The target is the putative HNH nuclease YajD.

Target sequence: MTQQEIQYVDECIKEDIHRFYIWGQWKNVRARVLEMDHNECQRCKAKKMYKKATTVHHVNYVKRHPELALEIWYEWHGKKKRNLISLCHDCHEAVHGYRKKEGKKPLTEERWD

Starting minibinder sequence: GLEEKIELLERILTRVMQAPHDTPPDAVAYARRLARKKLPEVLSEEEQERILAQLGKAEHELTVMTVFEAQMEKFRRQLAAQ

Backbone model:
């Protein structure tokens, strides 16, 4: 990614993340990832199931890693890993479900961390 | 019971998915740490070892989610068969 692209992502994060998801550069990368993955949900494929992908998920969150927002791969300890992964609607909704869930705190348990 | 096992797995997974992780491997490490700490409260040693082995192959939050959901589904099927 260029410094200008990273700066634009930073602006989206500060003002409105929706601006990132309607951005032409993102739409182009999203289309490429879906094509690479043959429109298959990669999580379902790992379970030996087929479902049509309808979204592209960031393994490195955009808000945390604006420099990776358009990067299909990232490097971890010298190995190339996928940053952008095609998902079906159900897998995408499952992630959102856990993120919004109100956890019941046990009365006598310590911090889990 | 089976219901308690399912509830514990769901609570662990929910915390992993809601926590701020710097990198994808940090999410896996957190999941492994919670599993080692909490699973002995309810799960058998064999069940613990199976989950921890699958987490050893996990690379990020989605793979952690897959491991926990698969195990919760197994317990749900067992509960429904009772």
């Amino acid at each position: 990614m260029t410094q200008q692209e990273i700066q634009y992502v930073d602006e989206c994060i500060k003002e409105d993340i929706h601006r990132f998801y309607i951005w032409g550069q993102w739409k182009n990368v999203r289309a490429r990832v879906l094509e690479m993955d043959h429109n298959e949900c990669q999580r379902c494929k790992a379970k030996k199931m087929y479902k049509k992908a309808t979204t592209v998920h960031h393994v490195n969150y955009v808000k945390r890693h604006p420099e990776l927002a358009l990067e299909i791969w990232y490097e971890w300890h010298g190995k190339k890993k996928r940053n952008l992964i095609s998902l079906c609607h159900d897998c995408h909704e499952a992630v959102h479900g856990y993120r919004k869930k109100e956890g019941k705190k046990p009365l006598t348990e310590e911090r889990w961390d | 019971g089976l219901e308690e096992k399912i509830e514990l797995l769901e609570r662990i997974l929910t915390r992993v998915m809601q926590a701020p992780h710097d990198t994808p491997p940090d999410a896996v490490a957190y999941a492994r740490r919670l599993a080692r700490k909490k699973l002995p409260e309810v799960l058998s040693e064999e069940e613990q070892e199976r989950i921890l082995a699958q987490l050893g192959k996990a690379e990020h939050e989605l793979t952690v989610m897959t491991v926990f959901e698969a195990q919760m589904e197994k317990f749900r099927r067992q509960l429904a068969a009772q």

All structures and binding outcomes here are computed predictions, and none has been tested by experiment.

## Mutant 1: Q18H

What happens when Q18H puts a ring in the binder's first helix? The mutant is a poorer predicted binder. Gln18 hydrogen-bonds to the backbone of target Tyr98 and Lys101 and lies against Arg99. His18 bonds to the backbone of Arg99 and Lys101 instead, and binder Glu69 stops packing against target Tyr98. The flexible amide probably suits this stretch better than a rigid ring.

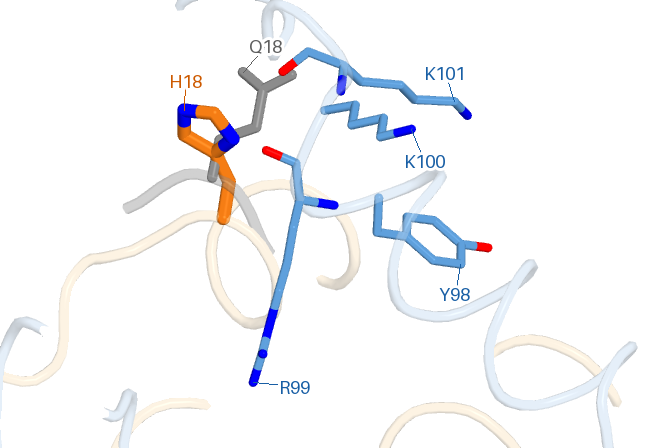
Q18H beside target Tyr98, Arg99, Lys100 and Lys101, with the old side chain gray, the new one orange and the target's residues blue. These views use one predicted model apiece and draw its polar contacts as dashes; the description keeps to bonds found in a majority of the models.

## Mutant 2: E69Y

How does E69Y, in the binder's fourth helix, compare with the unchanged parent sequence? It gives a far poorer predicted binder. Glu69 forms a salt bridge with target Arg43 and both hydrogen-bonds to and rests against Tyr98. With tyrosine, no reliable binding arrangement emerges, plausibly because a bulky, neutral ring cannot replace the carboxylate.

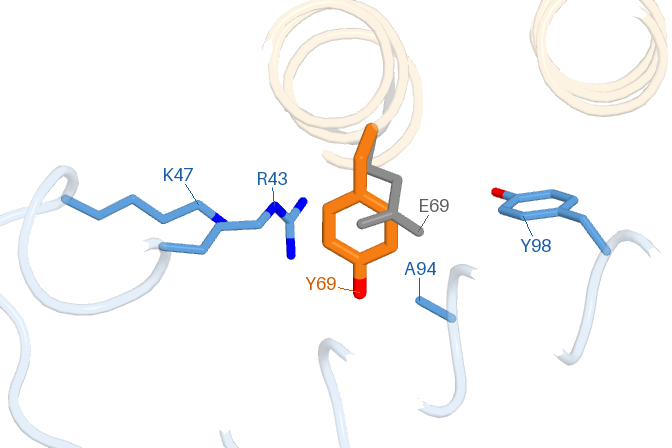
E69Y with target Arg43, Lys47, Ala94 and Tyr98.

## Mutant 3: E10Y

What does E10Y do in the first helix? The result is a much poorer predicted binder. Binder Glu10 pairs with the positive charge of target Lys101, whereas the mutant cannot be placed on the target with confidence. Losing that salt bridge is a likely cause, though the ring's bulk may also matter.

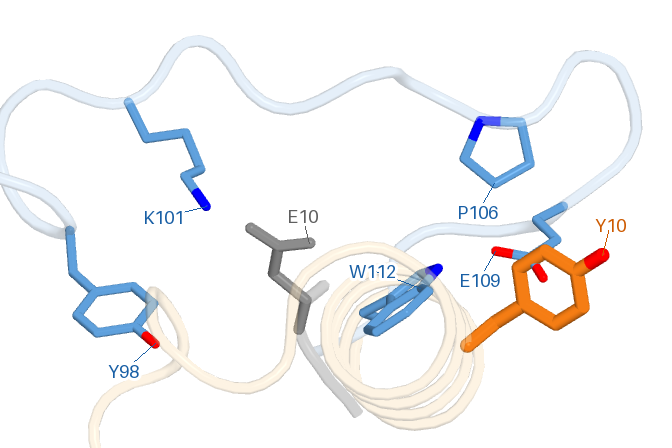
E10Y laid onto the earlier design's pose, with target Tyr98, Lys101, Pro106, Glu109 and Trp112.

## Mutant 4: D22E and K37Y

How does the binder respond to D22E, in the loop after its first helix, together with K37Y in its second? It becomes a far poorer predicted binder. Binder Asp22 makes a salt bridge with target Arg64 and a backbone hydrogen bond to His65, while binder Lys37 bonds to the backbone of target Arg111. The mutant's placement is uncertain, and either the longer acid or the lost amine could be responsible.

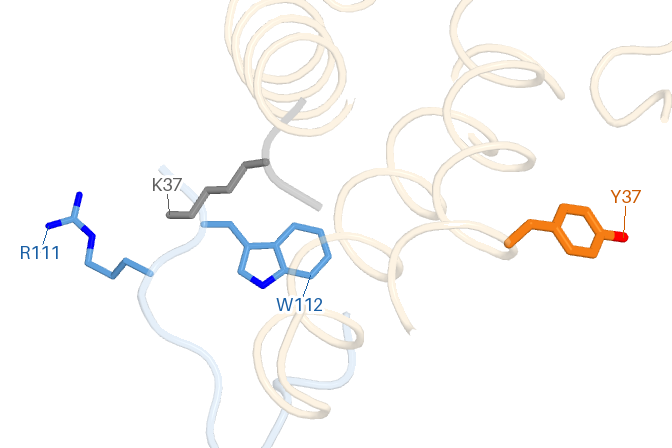
K37Y laid onto the earlier design's pose, with target Arg111 and Trp112.

## Mutant 5: R15P

What follows from R15P in the first helix? A poorer predicted binder results. Binder Arg15 lies against target Trp112, but Pro15 keeps no consistent contact, and the binder shifts. Its Met17, His21 and Asp26 find new contacts, while its Asp22 loses target His65 and its Pro24 leaves Val59 and Asn60. Proline lacks a backbone NH, so it may distort the helix as well as removing a long side chain.

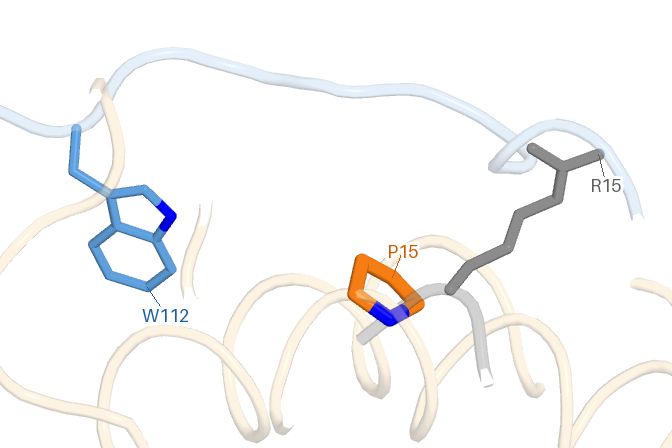
R15P beside target Trp112.

## Mutant 6: E69D

Does the length of the acid matter when E69D shortens it? It seems to, as this is a poorer predicted binder. Binder Asp69 keeps the salt bridge to target Arg43 but loses glutamate's hydrogen bond and packing with Tyr98. Elsewhere, binder Asp22 loses its bridge to target Arg64. Glutamate's extra methylene probably lets it reach Arg43 and Tyr98 at once.

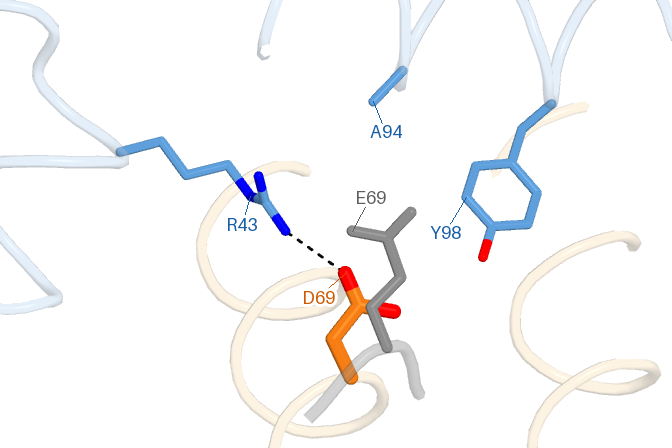
E69D with target Arg43, Ala94 and Tyr98.

## Mutant 7: E69R

What if E69R reverses the charge there? The mutant is a far poorer predicted binder. Where binder Glu69 engages target Arg43 and Tyr98, arginine yields no dependable model of the complex. It would set one positive charge beside another, probably replacing attraction with repulsion.

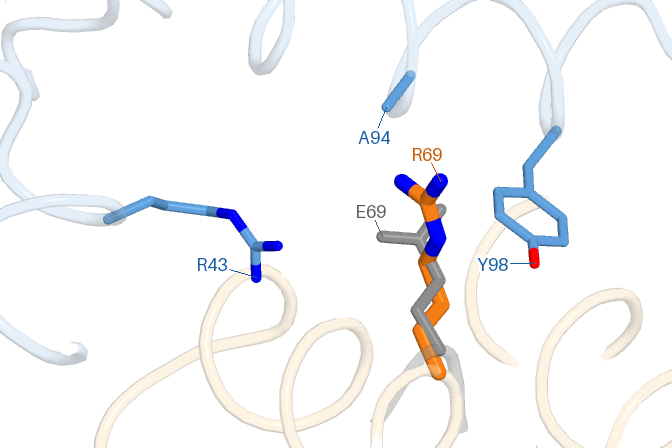
E69R with target Arg43, Ala94 and Tyr98.

## Mutant 8: T14I

How does T14I fare in the first helix? It makes a better predicted binder and becomes the parent sequence. Like the threonine before it, binder Ile14 rests against target Lys101, and binder Glu61 now also packs against target Tyr61. The contacts change too little to explain much, but isoleucine may cover lysine's hydrocarbon stem better, and it generally suits a helix more than threonine does.

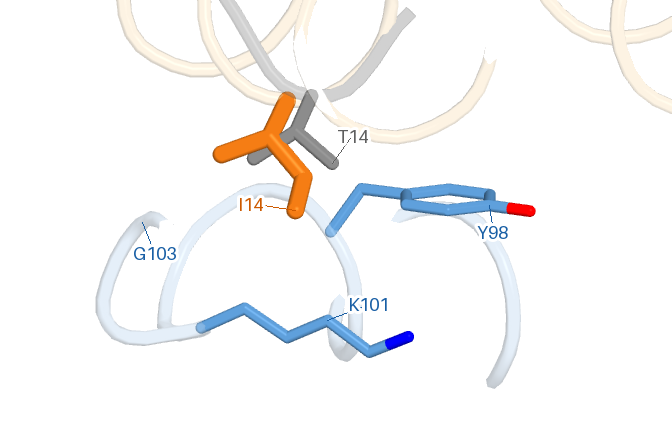
T14I with target Tyr98, Lys101 and Gly103.

## Mutant 9: P20Y and T23I

What comes of adding P20Y and T23I to the loop after the first helix? Together they give a poorer predicted binder. Binder Tyr20 only grazes target Arg64, as proline does, and Ile23 gives up threonine's contact with target Trp76. Binder Met17, His60 and Glu61 gain contacts, but links to target His65, Val59 and Lys81 disappear. The larger side chains may unsettle the loop, though their effects cannot be separated.

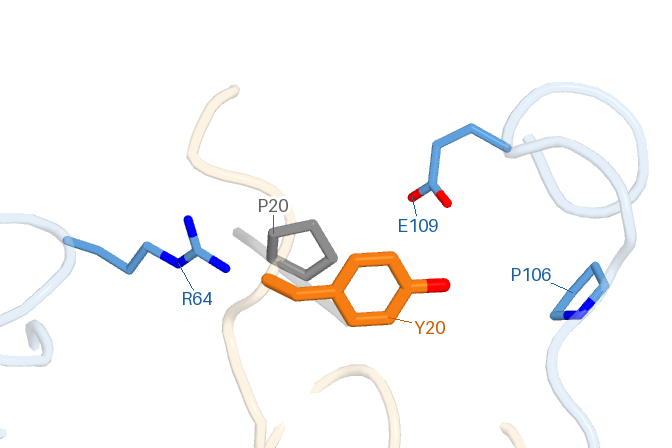
P20Y with target Arg64, Pro106 and Glu109.

## Mutant 10: E61M

What is the effect of E61M in the fourth helix? The mutant is a poorer predicted binder than the parent sequence. Binder Glu61 hydrogen-bonds to and packs against target Tyr61 and forms a salt bridge with Arg99, while Met61 holds no lasting contact. Other binder residues gain packing against target Arg99 and Ile85, and binder Leu8 leaves target Trp112. The extra packing apparently cannot make up for the missing acid.

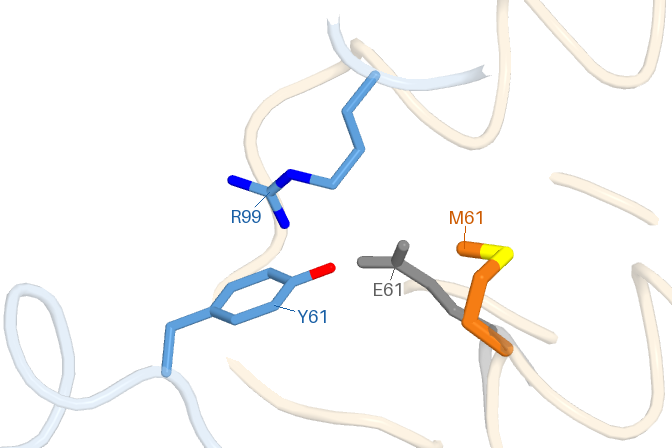
E61M with target Tyr61 and Arg99.

## Mutant 11: E69Y

How does E69Y behave now that the parent sequence carries Ile14? Again it is a far poorer predicted binder. Binder Glu69's ties to target Arg43 and Tyr98 give way to a complex with no trustworthy arrangement, so the improvement in the first helix does not compensate.

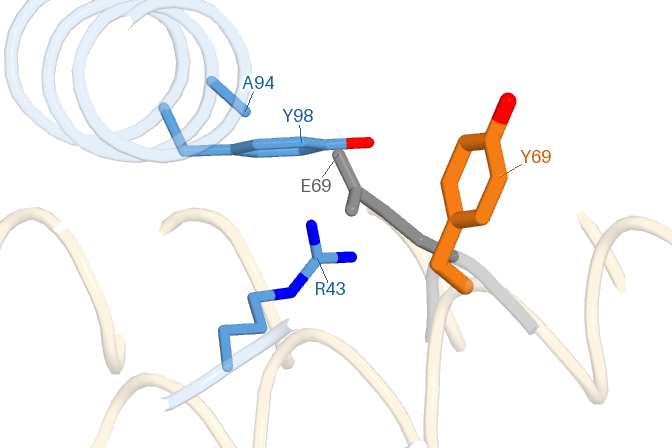
E69Y with target Arg43, Ala94 and Tyr98.

## Mutant 12: P20E and K38R

What do P20E in the loop and K38R in the second helix do together? They produce a better predicted binder, and both join the parent sequence. Binder Pro20 only brushes target Arg64, whereas Glu20 forms a salt bridge with target Lys63. Binder Arg38 lies against target Trp112, as lysine does. Binder Tyr30 also gains packing on target Asp113, and binder Lys37 a hydrogen bond to the backbone of target Arg111. An acid suits the basic patch, and arginine's flat guanidinium can suit an indole ring, but neither edit can be credited alone.

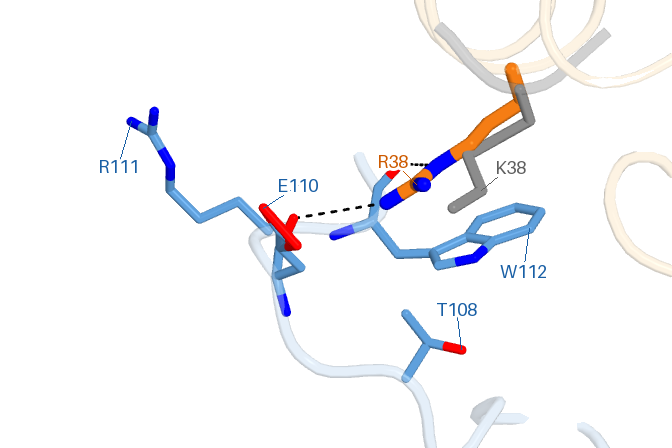
K38R with target Thr108, Glu110, Arg111 and Trp112.

## Mutant 13: H21M and L62Q

Where does pairing H21M in the loop with L62Q in the fourth helix lead? It leads to a much poorer predicted binder, with no convincing placement on the target. Binder His21 only skims target Tyr61 and Arg64, while binder Leu62 nestles against target His57 and Leu87. A polar amide in that hydrophobic contact is the likelier culprit, although the edits are not tested apart.

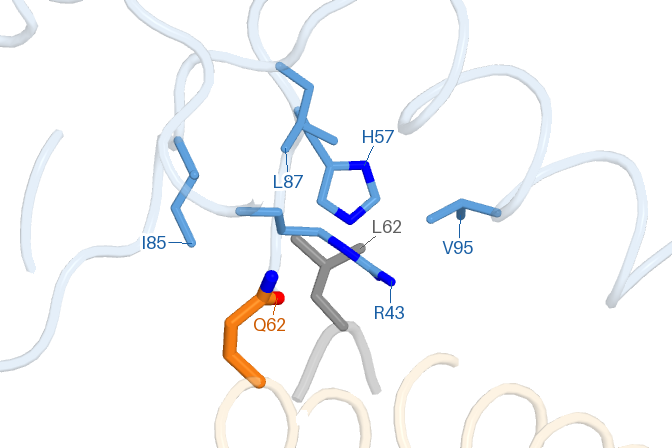
L62Q with target Arg43, His57, Ile85, Leu87 and Val95.

## Mutant 14: R38N and E61L

How do R38N in the second helix and E61L in the fourth affect the design? It is a poorer predicted binder. Binder Asn38 trades arginine's contact with target Trp112 for packing on Leu107 and a hydrogen bond to the Thr108 backbone. Binder Arg11 also moves from Trp112 toward Leu107, and binder Tyr30 and Lys37 lose their recent gains. Binder Leu61 scarcely reaches target Tyr61 and cannot pair with Arg99. That echoes E61M, though the loosened hold on Trp112 may contribute too.

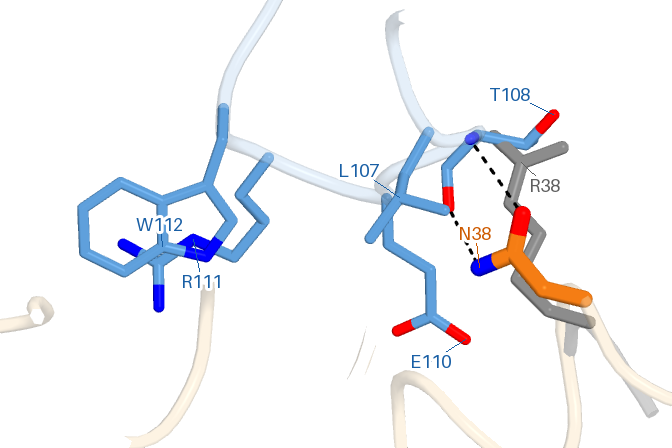
R38N with target Leu107, Thr108, Glu110, Arg111 and Trp112.

## Mutant 15: I14V and E69L

What about I14V in the first helix combined with E69L in the fourth? This mutant is a far poorer predicted binder, and its position on the target is unresolved. Valine trims the side chain that rests on target Lys101, and leucine removes the acid serving target Arg43 and Tyr98. The other mutants at binder position 69 point to E69L, but I14V could add to the loss.

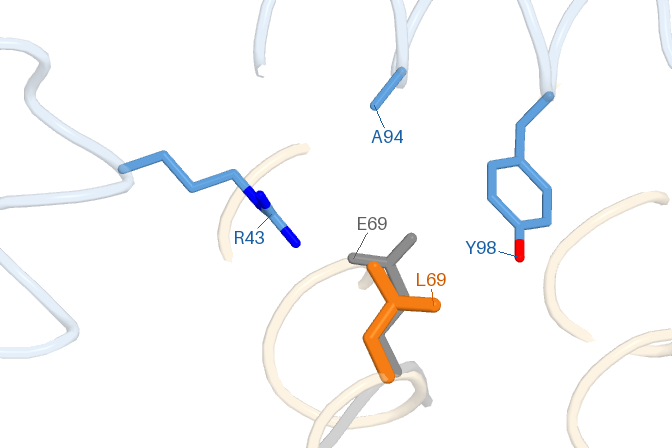
E69L with target Arg43, Ala94 and Tyr98.

## Mutant 16: P25E

What does P25E change near the start of the second helix? It yields a better predicted binder, which becomes the parent sequence. Binder Pro25 touches target Trp76. Glu25 keeps that contact, packs against and hydrogen-bonds to Tyr74, and forms a salt bridge with Lys81. Elsewhere, binder Glu20 pairs with target Arg64 and binder His60 meets target Ile85, while binder Thr23 leaves Trp76. Glutamate seems to fit because its stem can lie along the rings while its charged tip reaches polar partners.

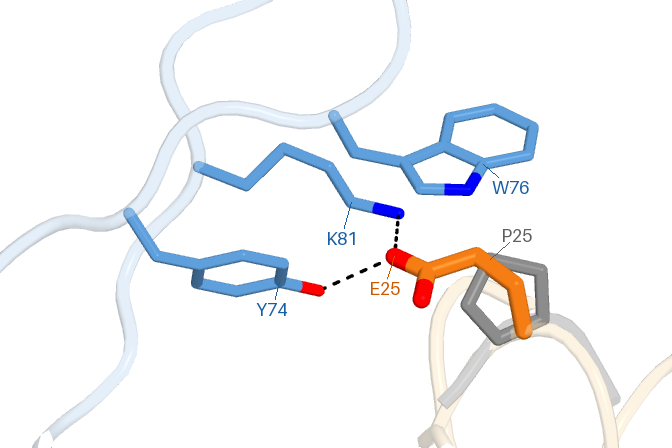
P25E with target Tyr74, Trp76 and Lys81.

## Mutant 17: R11E and E25Y

How does the design do with R11E in the first helix and E25Y in the second? The pair makes a poorer predicted binder. Binder Glu11 still lies against target Trp112, as arginine does. Binder Tyr25 keeps target Trp76 but loses Tyr74 and Lys81. Binder Thr23 regains Trp76, while binder Tyr30 and Leu34 lose target Asp113. Both the missing acid at position 25 and the reversed charge near the target's acidic end could be to blame.

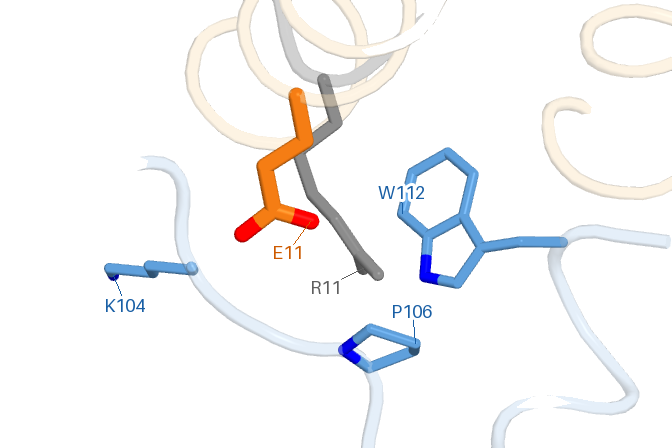
R11E with target Lys104, Pro106 and Trp112.

## What the predictions favor

The best design carries T14I, P20E, K38R and P25E. It is a far better predicted binder than the starting sequence, and its interface is modelled with confidence.

Final sequence: GLEEKIELLERILIRVMQAEHDTPEDAVAYARRLARKRLPEVLSEEEQERILAQLGKAEHELTVMTVFEAQMEKFRRQLAAQ

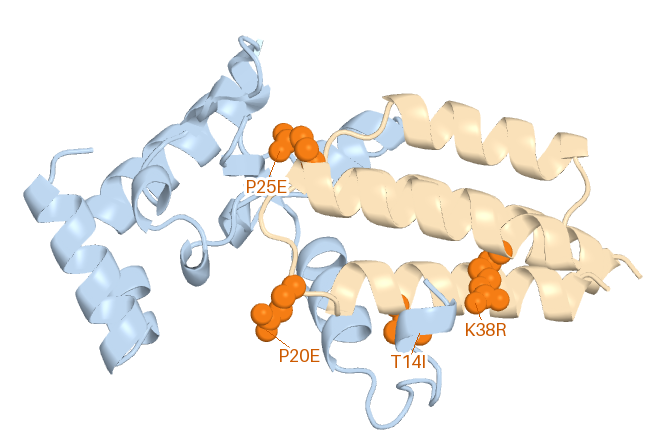
The whole final complex, with the target pale blue, the binder pale orange and the side chains that differ from the start as orange spheres.

Above all, the predictions favor binder acids that reach the target's basic residues. Glu69 meets Arg43 and Tyr98, Glu61 meets Arg99 and Tyr61, and Glu25 meets Lys81 and Tyr74, so each serves both a positive charge and a tyrosine. Glu10 pairs with target Lys101, and Glu20 and Asp22 with target Arg64.

Between these charges, the modelled interface relies on hydrophobic binder side chains: Ile14 against target Lys101, Leu13 and Met17 against Tyr98, Leu62 against His57 and Leu87, and Met65 against Ala94, Val95 and Tyr98. Binder Gln18 supplies a flexible amide for the target's backbone. Around target Trp112, the design keeps its own Leu8 and Ile12 and the long side chains of Arg11, Arg15, Lys37 and Arg38, although several of these packing residues are never varied.

The predictions argue against shortening, neutralizing or reversing the binder's Glu69, replacing Glu10 with tyrosine, making position 61 hydrophobic, and putting proline at 15 or histidine at 18. With less certainty, since the evidence comes from paired edits, they also disfavor a polar residue at 62, a short one at 38 and tyrosine at 25.